Shaping a minibinder against a BrnT family toxin

A protein surface that mixes oily side chains, charged groups and exposed backbone poses an awkward chemical problem. Covering the oily parts is favorable, but any polar group buried along with them gives up water and needs a new partner. The site considered here, on a BrnT family toxin from Alphaproteobacteria, presented such a mixture to a 91-residue minibinder.

Target sequence: MEYEFDPAKDARNIAERGLSLALAPYVFEGLVHVVDDDRKDYGERRQVAFGLIRGRLFVCVFTDRGKVRRVISLRKANSREIAAYAPKDHV

Starting binder sequence: SKKEEKYKKKAKKTVKKLKKKFNLSEKDEGALFIILKHVYSVAGENPEFSPEEAIAKYLKDVLDIPFEDEDKKEVKKIIKEVEEEVEEEED

Structure prediction before any mutation:
Amino acid sequence: MEYEFDPAKDARNIAERGLSLALAPYVFEGLVHVVDDDRKDYGERRQVAFGLIRGRLFVCVFTDRGKVRRVISLRKANSREIAAYAPKDHV
Amino acid sequence: SKKEEKYKKKAKKTVKKLKKKFNLSEKDEGALFIILKHVYSVAGENPEFSPEEAIAKYLKDVLDIPFEDEDKKEVKKIIKEVEEEVEEEED
Repeated sequence: MEYEFDPAKDARNIAERGLSLALAPYVFEGLVHVVDDDRKDYGERRQVAFGLIRGRLFVCVFTDRGKVRRVISLRKANSREIAAYAPKDHV
Repeated sequence: SKKEEKYKKKAKKTVKKLKKKFNLSEKDEGALFIILKHVYSVAGENPEFSPEEAIAKYLKDVLDIPFEDEDKKEVKKIIKEVEEEVEEEED
């Protein structure tokens, strides 16, 4: 899988969140869940990946075309998303 | 390119200093190196961009390091030290 992203979006994501879109491979390495984003017709199939980096849940919006994964955004999961998708400690 | 190698060199040196200062793991080091390459690239192309602010956000929000104003001063000091070391290595 080859990862790509818009350098301008990456710079904005870093400035606003301290996160580079280049972290996306690590989100998929710790992948927990993927959902389709079907709320709108974006002109492309957008998906939302939830994955763990160092035990913290992150959210990556992306679209796939063949072997290329275009990363659109990356952020920390909010509390609702953590409750829904993060592994729970039952011990 | 020369610019990209300079950013990579700055990132490598910065990772080593941050790892020592904040006692980071090897796993944290790999992700941090990737982020720092992009942070330095953005800073090199954008004079208003604050690399210390972006690095501080990453340390706090991704690595969950307890982070005080003094720690932010240490990050700024480390960035300055790396800048000077890299400048000394150029002709």

No experiments stand behind these structures or binding outcomes; all are predictions. Each step made one replacement in the baseline, meaning the best binder design up to that point. The starting design had no reliably modelled position on the target.

What V62Q produced, in the binder's third helix, was weaker predicted binding. It exchanged a small, branched hydrocarbon for a longer polar amide. Neither version could be placed on the target with confidence, so no contact explained the decline, and valine stayed.

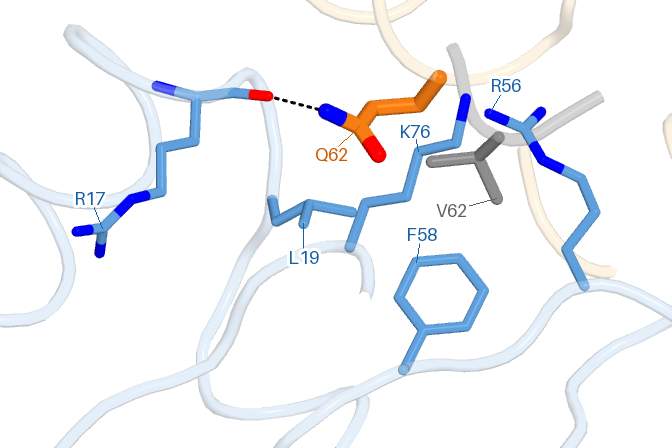
V62Q with target R17, L19, R56, F58 and K76; in the close-ups, the old side chain is gray, the new one orange and target residues blue. Each close-up shows one of several predicted models, with close polar atoms joined by dashes; the text goes by what most predictions agree on, which may be fewer bonds.

With H38W, in the second helix, the binder's predicted hold on the target loosened. Tryptophan is much bulkier and less polar than histidine, but the binding geometry remained too uncertain to show whether either property mattered.

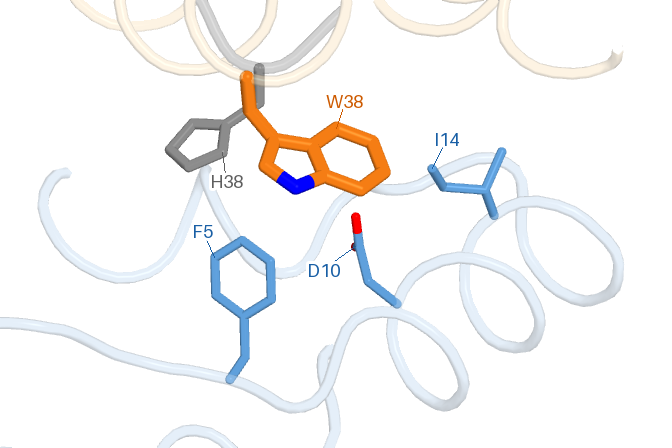
H38W with target F5, D10 and I14, the old binder laid onto the new pose.

The I34M variant's computed affinity sank below the baseline. This second-helix replacement kept the hydrophobic character while trading a branched side chain for a flexible one. Again there was no dependable complex to interpret.

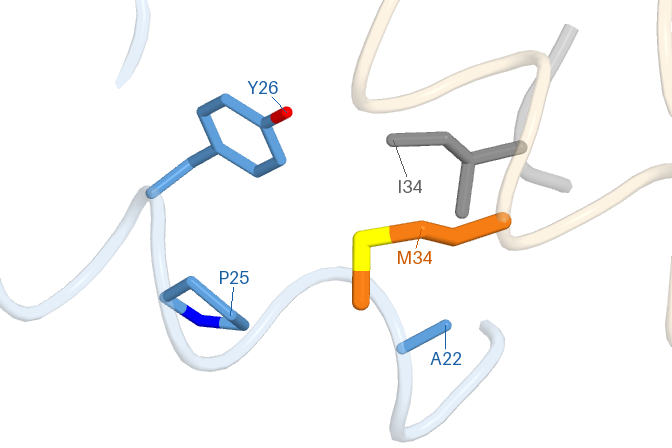
I34M with target A22, P25 and Y26.

Relative to the baseline, D28L made the design a poorer predicted binder. It removed a negative charge from the second helix, though the unresolved geometry left the cause of the loss open. The starting sequence remained the baseline.

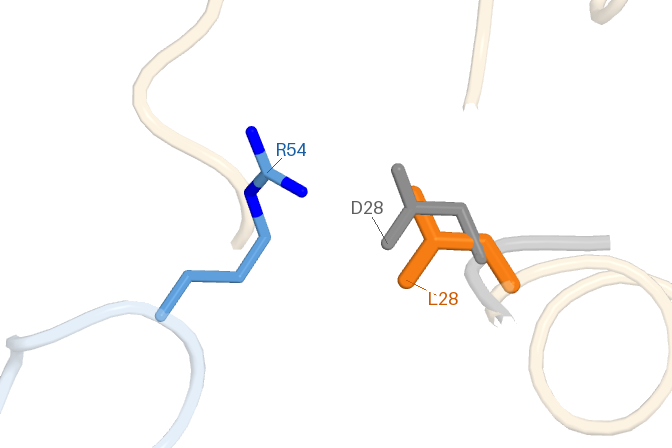
D28L with target R54, the old binder laid onto the new pose.

The modelled grip of the Y58N variant tightened. With a small amide replacing a large aromatic ring in the third helix, the binder took up a credible position, in which N58 hydrogen-bonded to the backbone of target G18. Glycine leaves its backbone accessible, and the smaller binder residue may have allowed a closer approach. Y58N was carried forward.

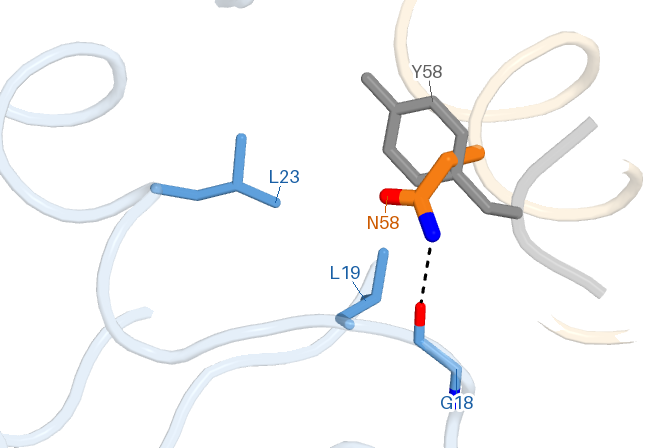
Y58N with target G18, L19 and L23.

What D64F brought was weaker predicted binding. In the baseline, this binder loop aspartate formed a salt bridge with target R56. Phenylalanine cannot supply that charge pairing, a plausible reason why the variant lost a well-defined placement.

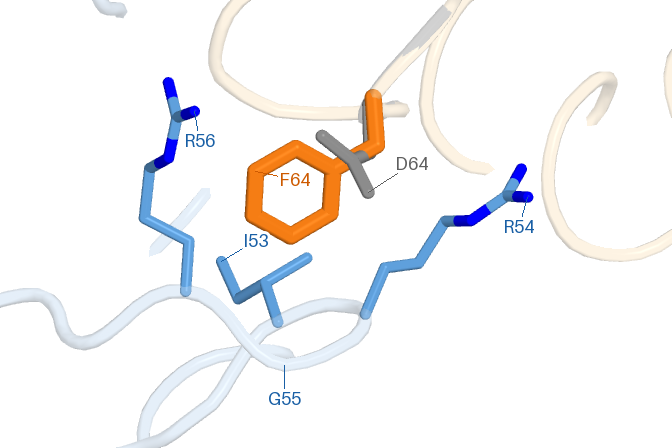
D64F with target I53, R54, G55 and R56.

With K57E, the computed hold loosened sharply. The binder's third-helix lysine had rested against target R17 and lay near the like charge of target K76, so a negative residue might have seemed a natural fit. Yet the glutamate variant could not be placed reliably. Neighboring charges alone did not explain this result.

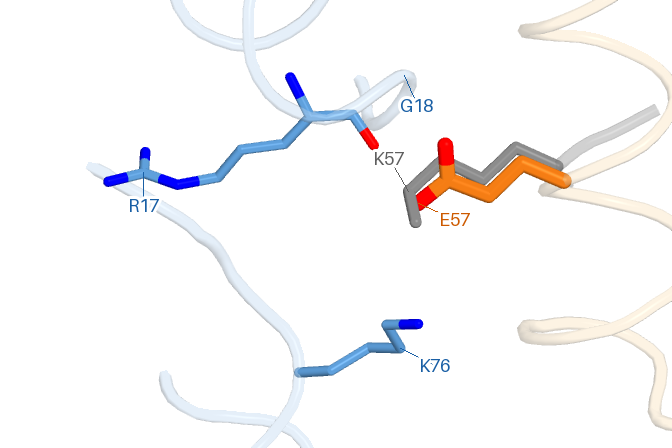
K57E with target R17, G18 and K76.

The F49V variant's predicted affinity fell below the baseline. From a binder loop, the phenylalanine had lain against target I14 and A15. Valine is also hydrophobic but may have been too short to cover that patch, and the variant's position became uncertain.

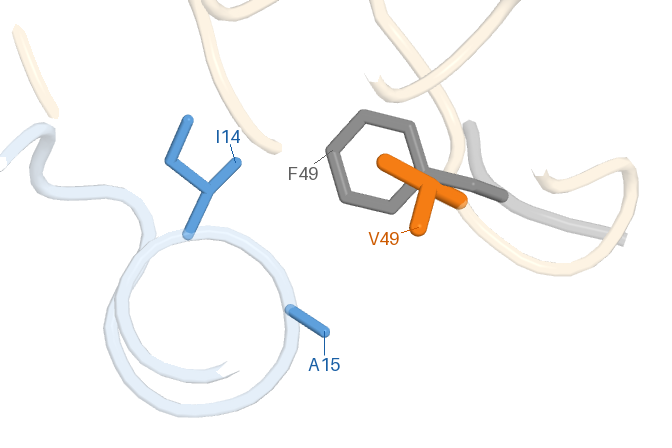
F49V with target I14 and A15.

Compared with the baseline, V62L made a far poorer binder in the predictions. Valine had nestled against target L23 and F58, whereas leucine gave no trustworthy arrangement. Leucine is one carbon larger and branches farther from the backbone, which suggested that shape mattered here as well as oiliness.

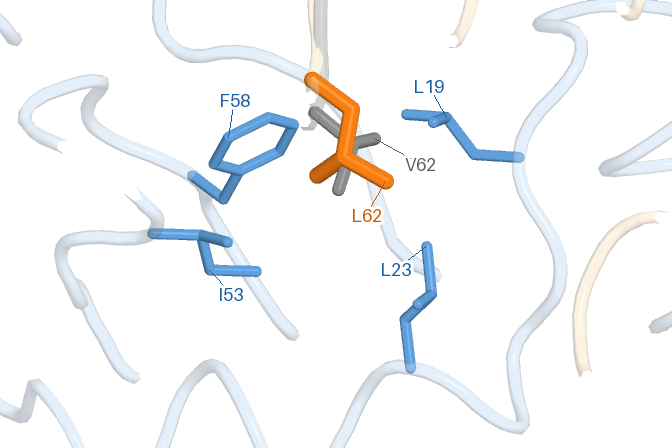
V62L with target L19, L23, I53 and F58.

The predicted grip of the K57H variant loosened. Lysine's contact with target R17 gave way to an ill-defined complex. Histidine and glutamate are both shorter than lysine and lack its dependable positive charge, so either reach or charge could have mattered. The baseline still carried only Y58N.

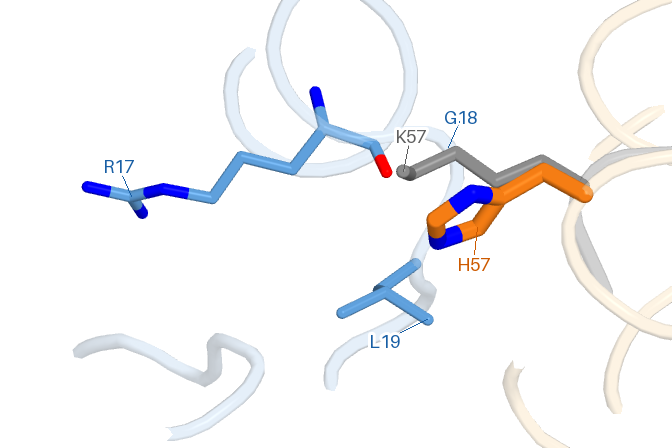
K57H with target R17, G18 and L19.

What N58L produced was much tighter predicted binding. The hydrogen bond to target G18 disappeared, and leucine packed against that glycine instead. Elsewhere, binder D28 switched its salt bridge from target R54 to R56, and binder I34 gained contact with target A22 and L23. Binder A31 and H38 parted from target Y26 and F5, respectively.

A hydrogen bond at an interface must repay the cost of stripping water from its partners, so a well-fitting hydrocarbon can be the better choice. The gain may have come from that exchange, from the wider rearrangement, or from both. L58 entered the baseline.

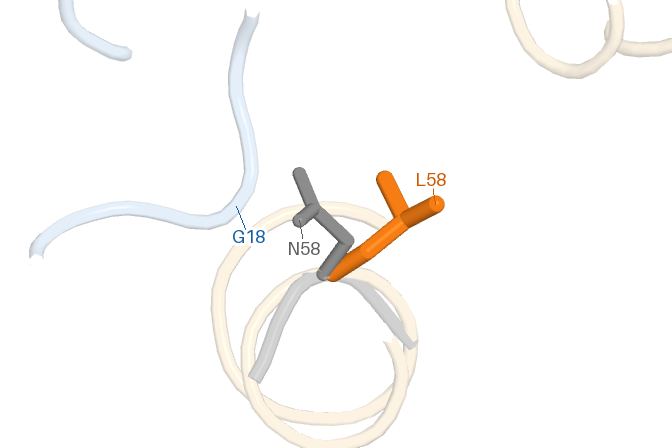
N58L with target G18, the old binder laid onto the new pose.

With A31I, the modelled hold slackened greatly. This second-helix alanine had only grazed target L23, while isoleucine pressed against target R54 and R56. Binder I35 gained packing with target L19, and binder D64 a salt bridge with target R56. However, binder I34 left target A22, and hydrogen bonds were lost from binder H38 to target D10 and from the binder's V62 backbone to target K76. The added bulk probably disturbed how the helices sat.

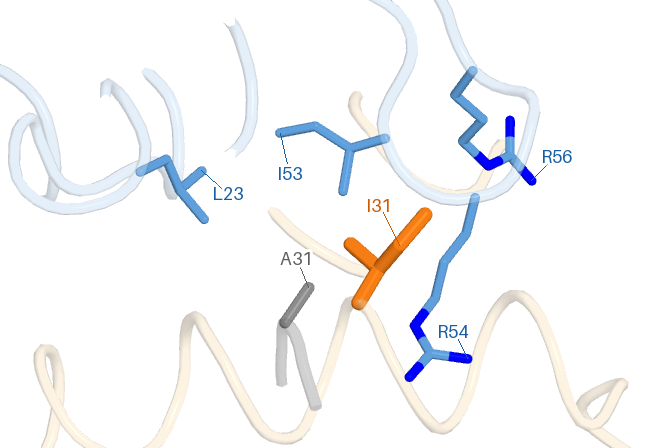
A31I with target L23, I53, R54 and R56.

The L58R variant's expected affinity dropped far below the baseline. Leucine had fitted against target G18, but arginine left no convincing bound arrangement. A long, charged side chain was probably hard to accommodate so close to the target's backbone.

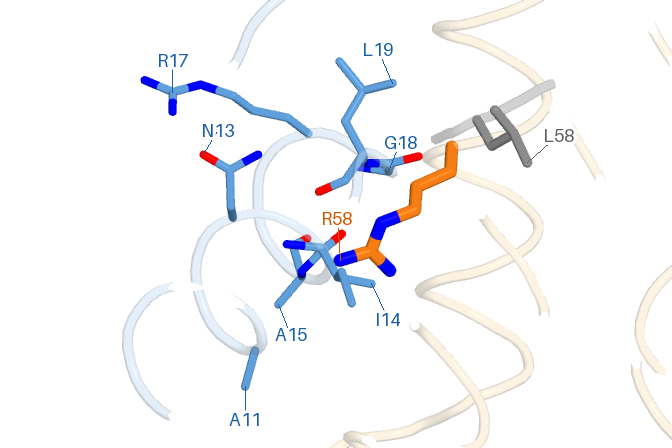
L58R with target I14, A15, R17, G18 and L19, the variant laid onto the earlier design's pose.

Against the baseline, L58T made the design a much poorer predicted binder. Threonine restored a hydrogen bond to the backbone of target G18, and new contacts appeared with target I14, L19 and R56. Lost were leucine's packing, the contact of binder I34 with target A22, and the bond from binder H38 to target D10. As with asparagine, bonding to the glycine seemed a poor substitute for covering it with leucine.

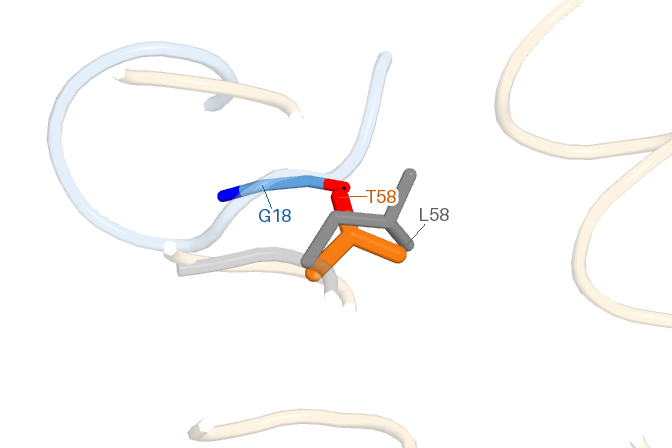
L58T with target G18.

The computed grip of the I35N variant tightened. In the second helix, isoleucine had simply leaned on target L23. Asparagine kept that contact, added one with target L19, and hydrogen-bonded to the backbone of target G18 and S20. Binder K57 traded packing against target A15 and E16 for a hydrogen bond to the A15 backbone, while binder H38 lost its bond to target D10.

An amide can both donate and accept hydrogen bonds, which likely suited this exposed loop, and here it gained them without giving up its position's packing. N35 joined L58 in the baseline.

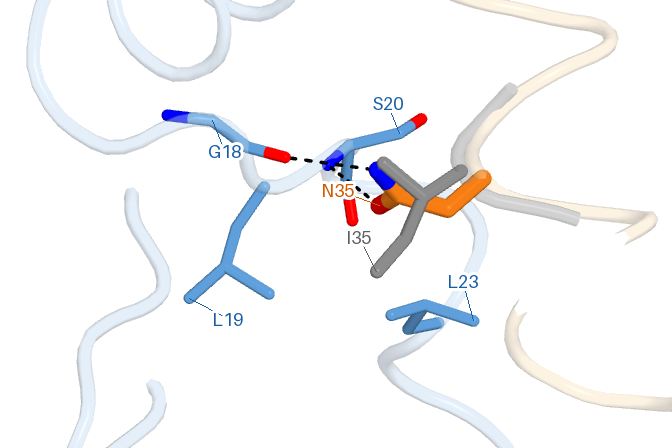
I35N with target G18, L19, S20 and L23.

What V62I produced was essentially unaltered predicted binding. Both residues packed against target L19 and F58 and used their backbone to hydrogen-bond with target R56 and K76. Binder K57 exchanged its bond to target A15 for contacts with E16 and R17. Isoleucine, like valine, branches next to the backbone, which may explain why it was tolerated when leucine and glutamine, tried on earlier baselines, were not. Valine was retained.

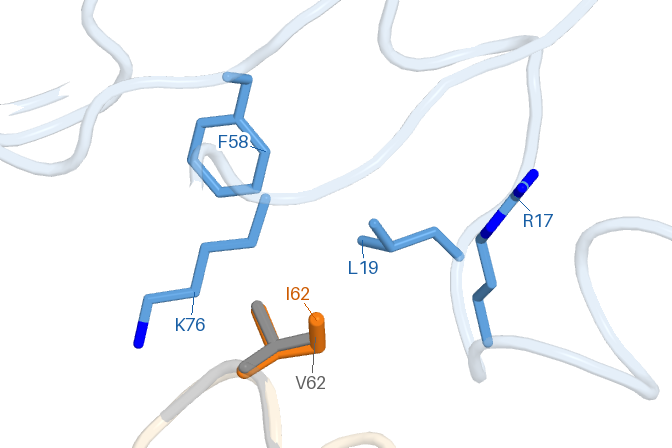
V62I with target R17, L19, F58 and K76.

With A31L, the predicted hold weakened severely. Alanine had lightly brushed target L23 and Y26, whereas leucine reached target F58. Packing was gained elsewhere with target I14, A15 and E16, but hydrogen bonds from binder K27, K57 and D61 to target R54, A15 and K76, respectively, were lost. Together with A31I, this suggested that the binder needed a small residue here to sit properly.

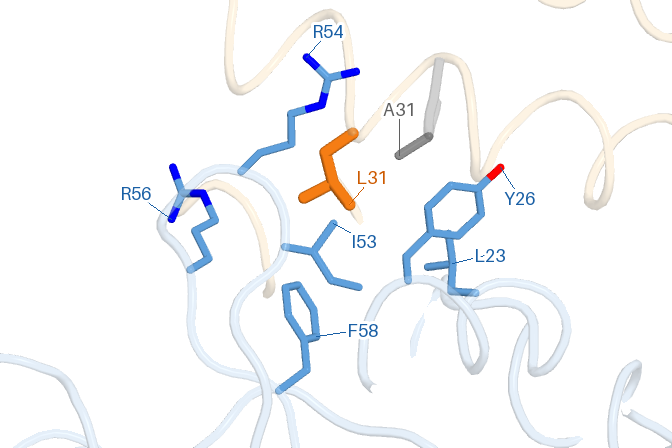
A31L with target L23, Y26, I53, R54, R56 and F58.

The L58F variant's modelled affinity sank below the baseline. The binder's leucine by now only skimmed target R17, G18 and L19, and the larger ring packed against target L19 and L23. Binder D28 gained a salt bridge with target R54, and binder K57 gained contacts with target E16 and R17. Binder V62, however, lost its packing with target L19 and its backbone bond to target K76. The ring may have made its contacts at its neighbor's expense.

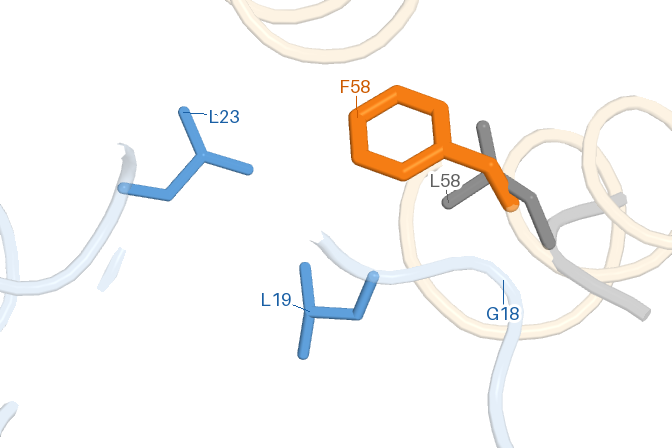
L58F with target G18, L19 and L23.

Relative to the baseline, H38L gave a far poorer predicted binder. Histidine had sat against target S20 and A22, and with leucine the complex could no longer be modelled confidently. Since tryptophan had also fared worse in the starting design, a compact, polar ring may have suited this position.

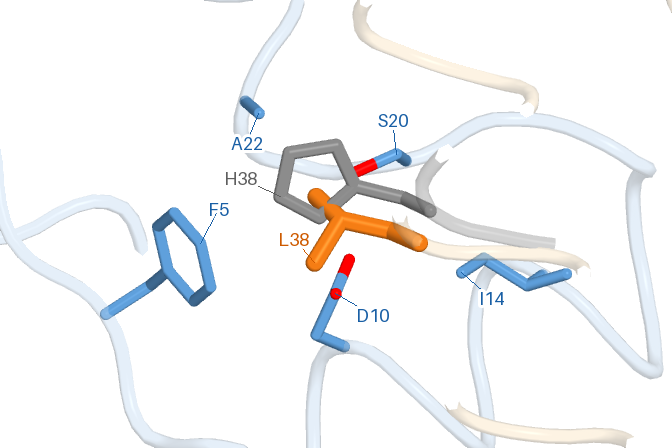
H38L with target F5, D10, I14, S20 and A22.

The best design overall carried I35N and Y58L, the latter reached by way of asparagine. It was predicted to bind far better than the starting design, and its interface was modelled with confidence.

Final binder sequence: SKKEEKYKKKAKKTVKKLKKKFNLSEKDEGALFINLKHVYSVAGENPEFSPEEAIAKLLKDVLDIPFEDEDKKEVKKIIKEVEEEVEEEED

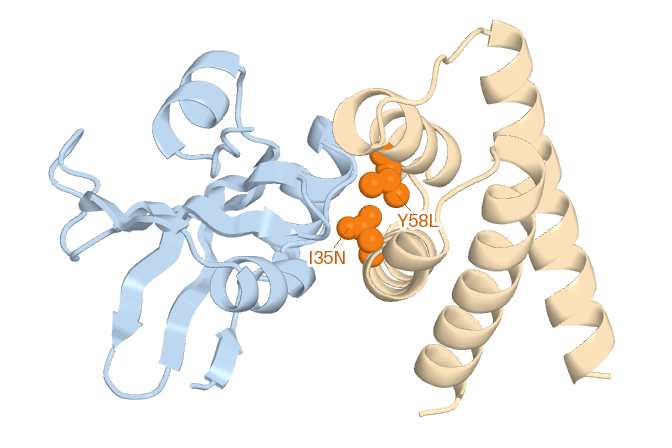
The whole final complex, with the target pale blue, the binder pale orange and side chains that differ from the start as orange spheres.

The predictions favored a binder that met the target's G18 to S20 loop with two kinds of side chain: an amide at binder position 35 to bond with its backbone, and a medium-sized aliphatic residue, leucine, at 58. Hydrophobic packing surrounded them, with binder I34 on target A22, L23 and Y26, binder F49 on target I14 and A15, and valine or isoleucine at binder position 62 on target L19 and F58. Aspartates at binder positions 28 and 64 paired with target R56 and K76, and the backbone of binder K27, D61 and V62 supplied further hydrogen bonds. Histidine was preferred at binder position 38, and lysine at 57.

In the binder, the predictions argued against bulk at 31, polar, charged or aromatic residues at 58, leucine or glutamine at 62, a shorter side chain at 49, charge reversal at 57, and hydrophobic replacements for H38 or either aspartate.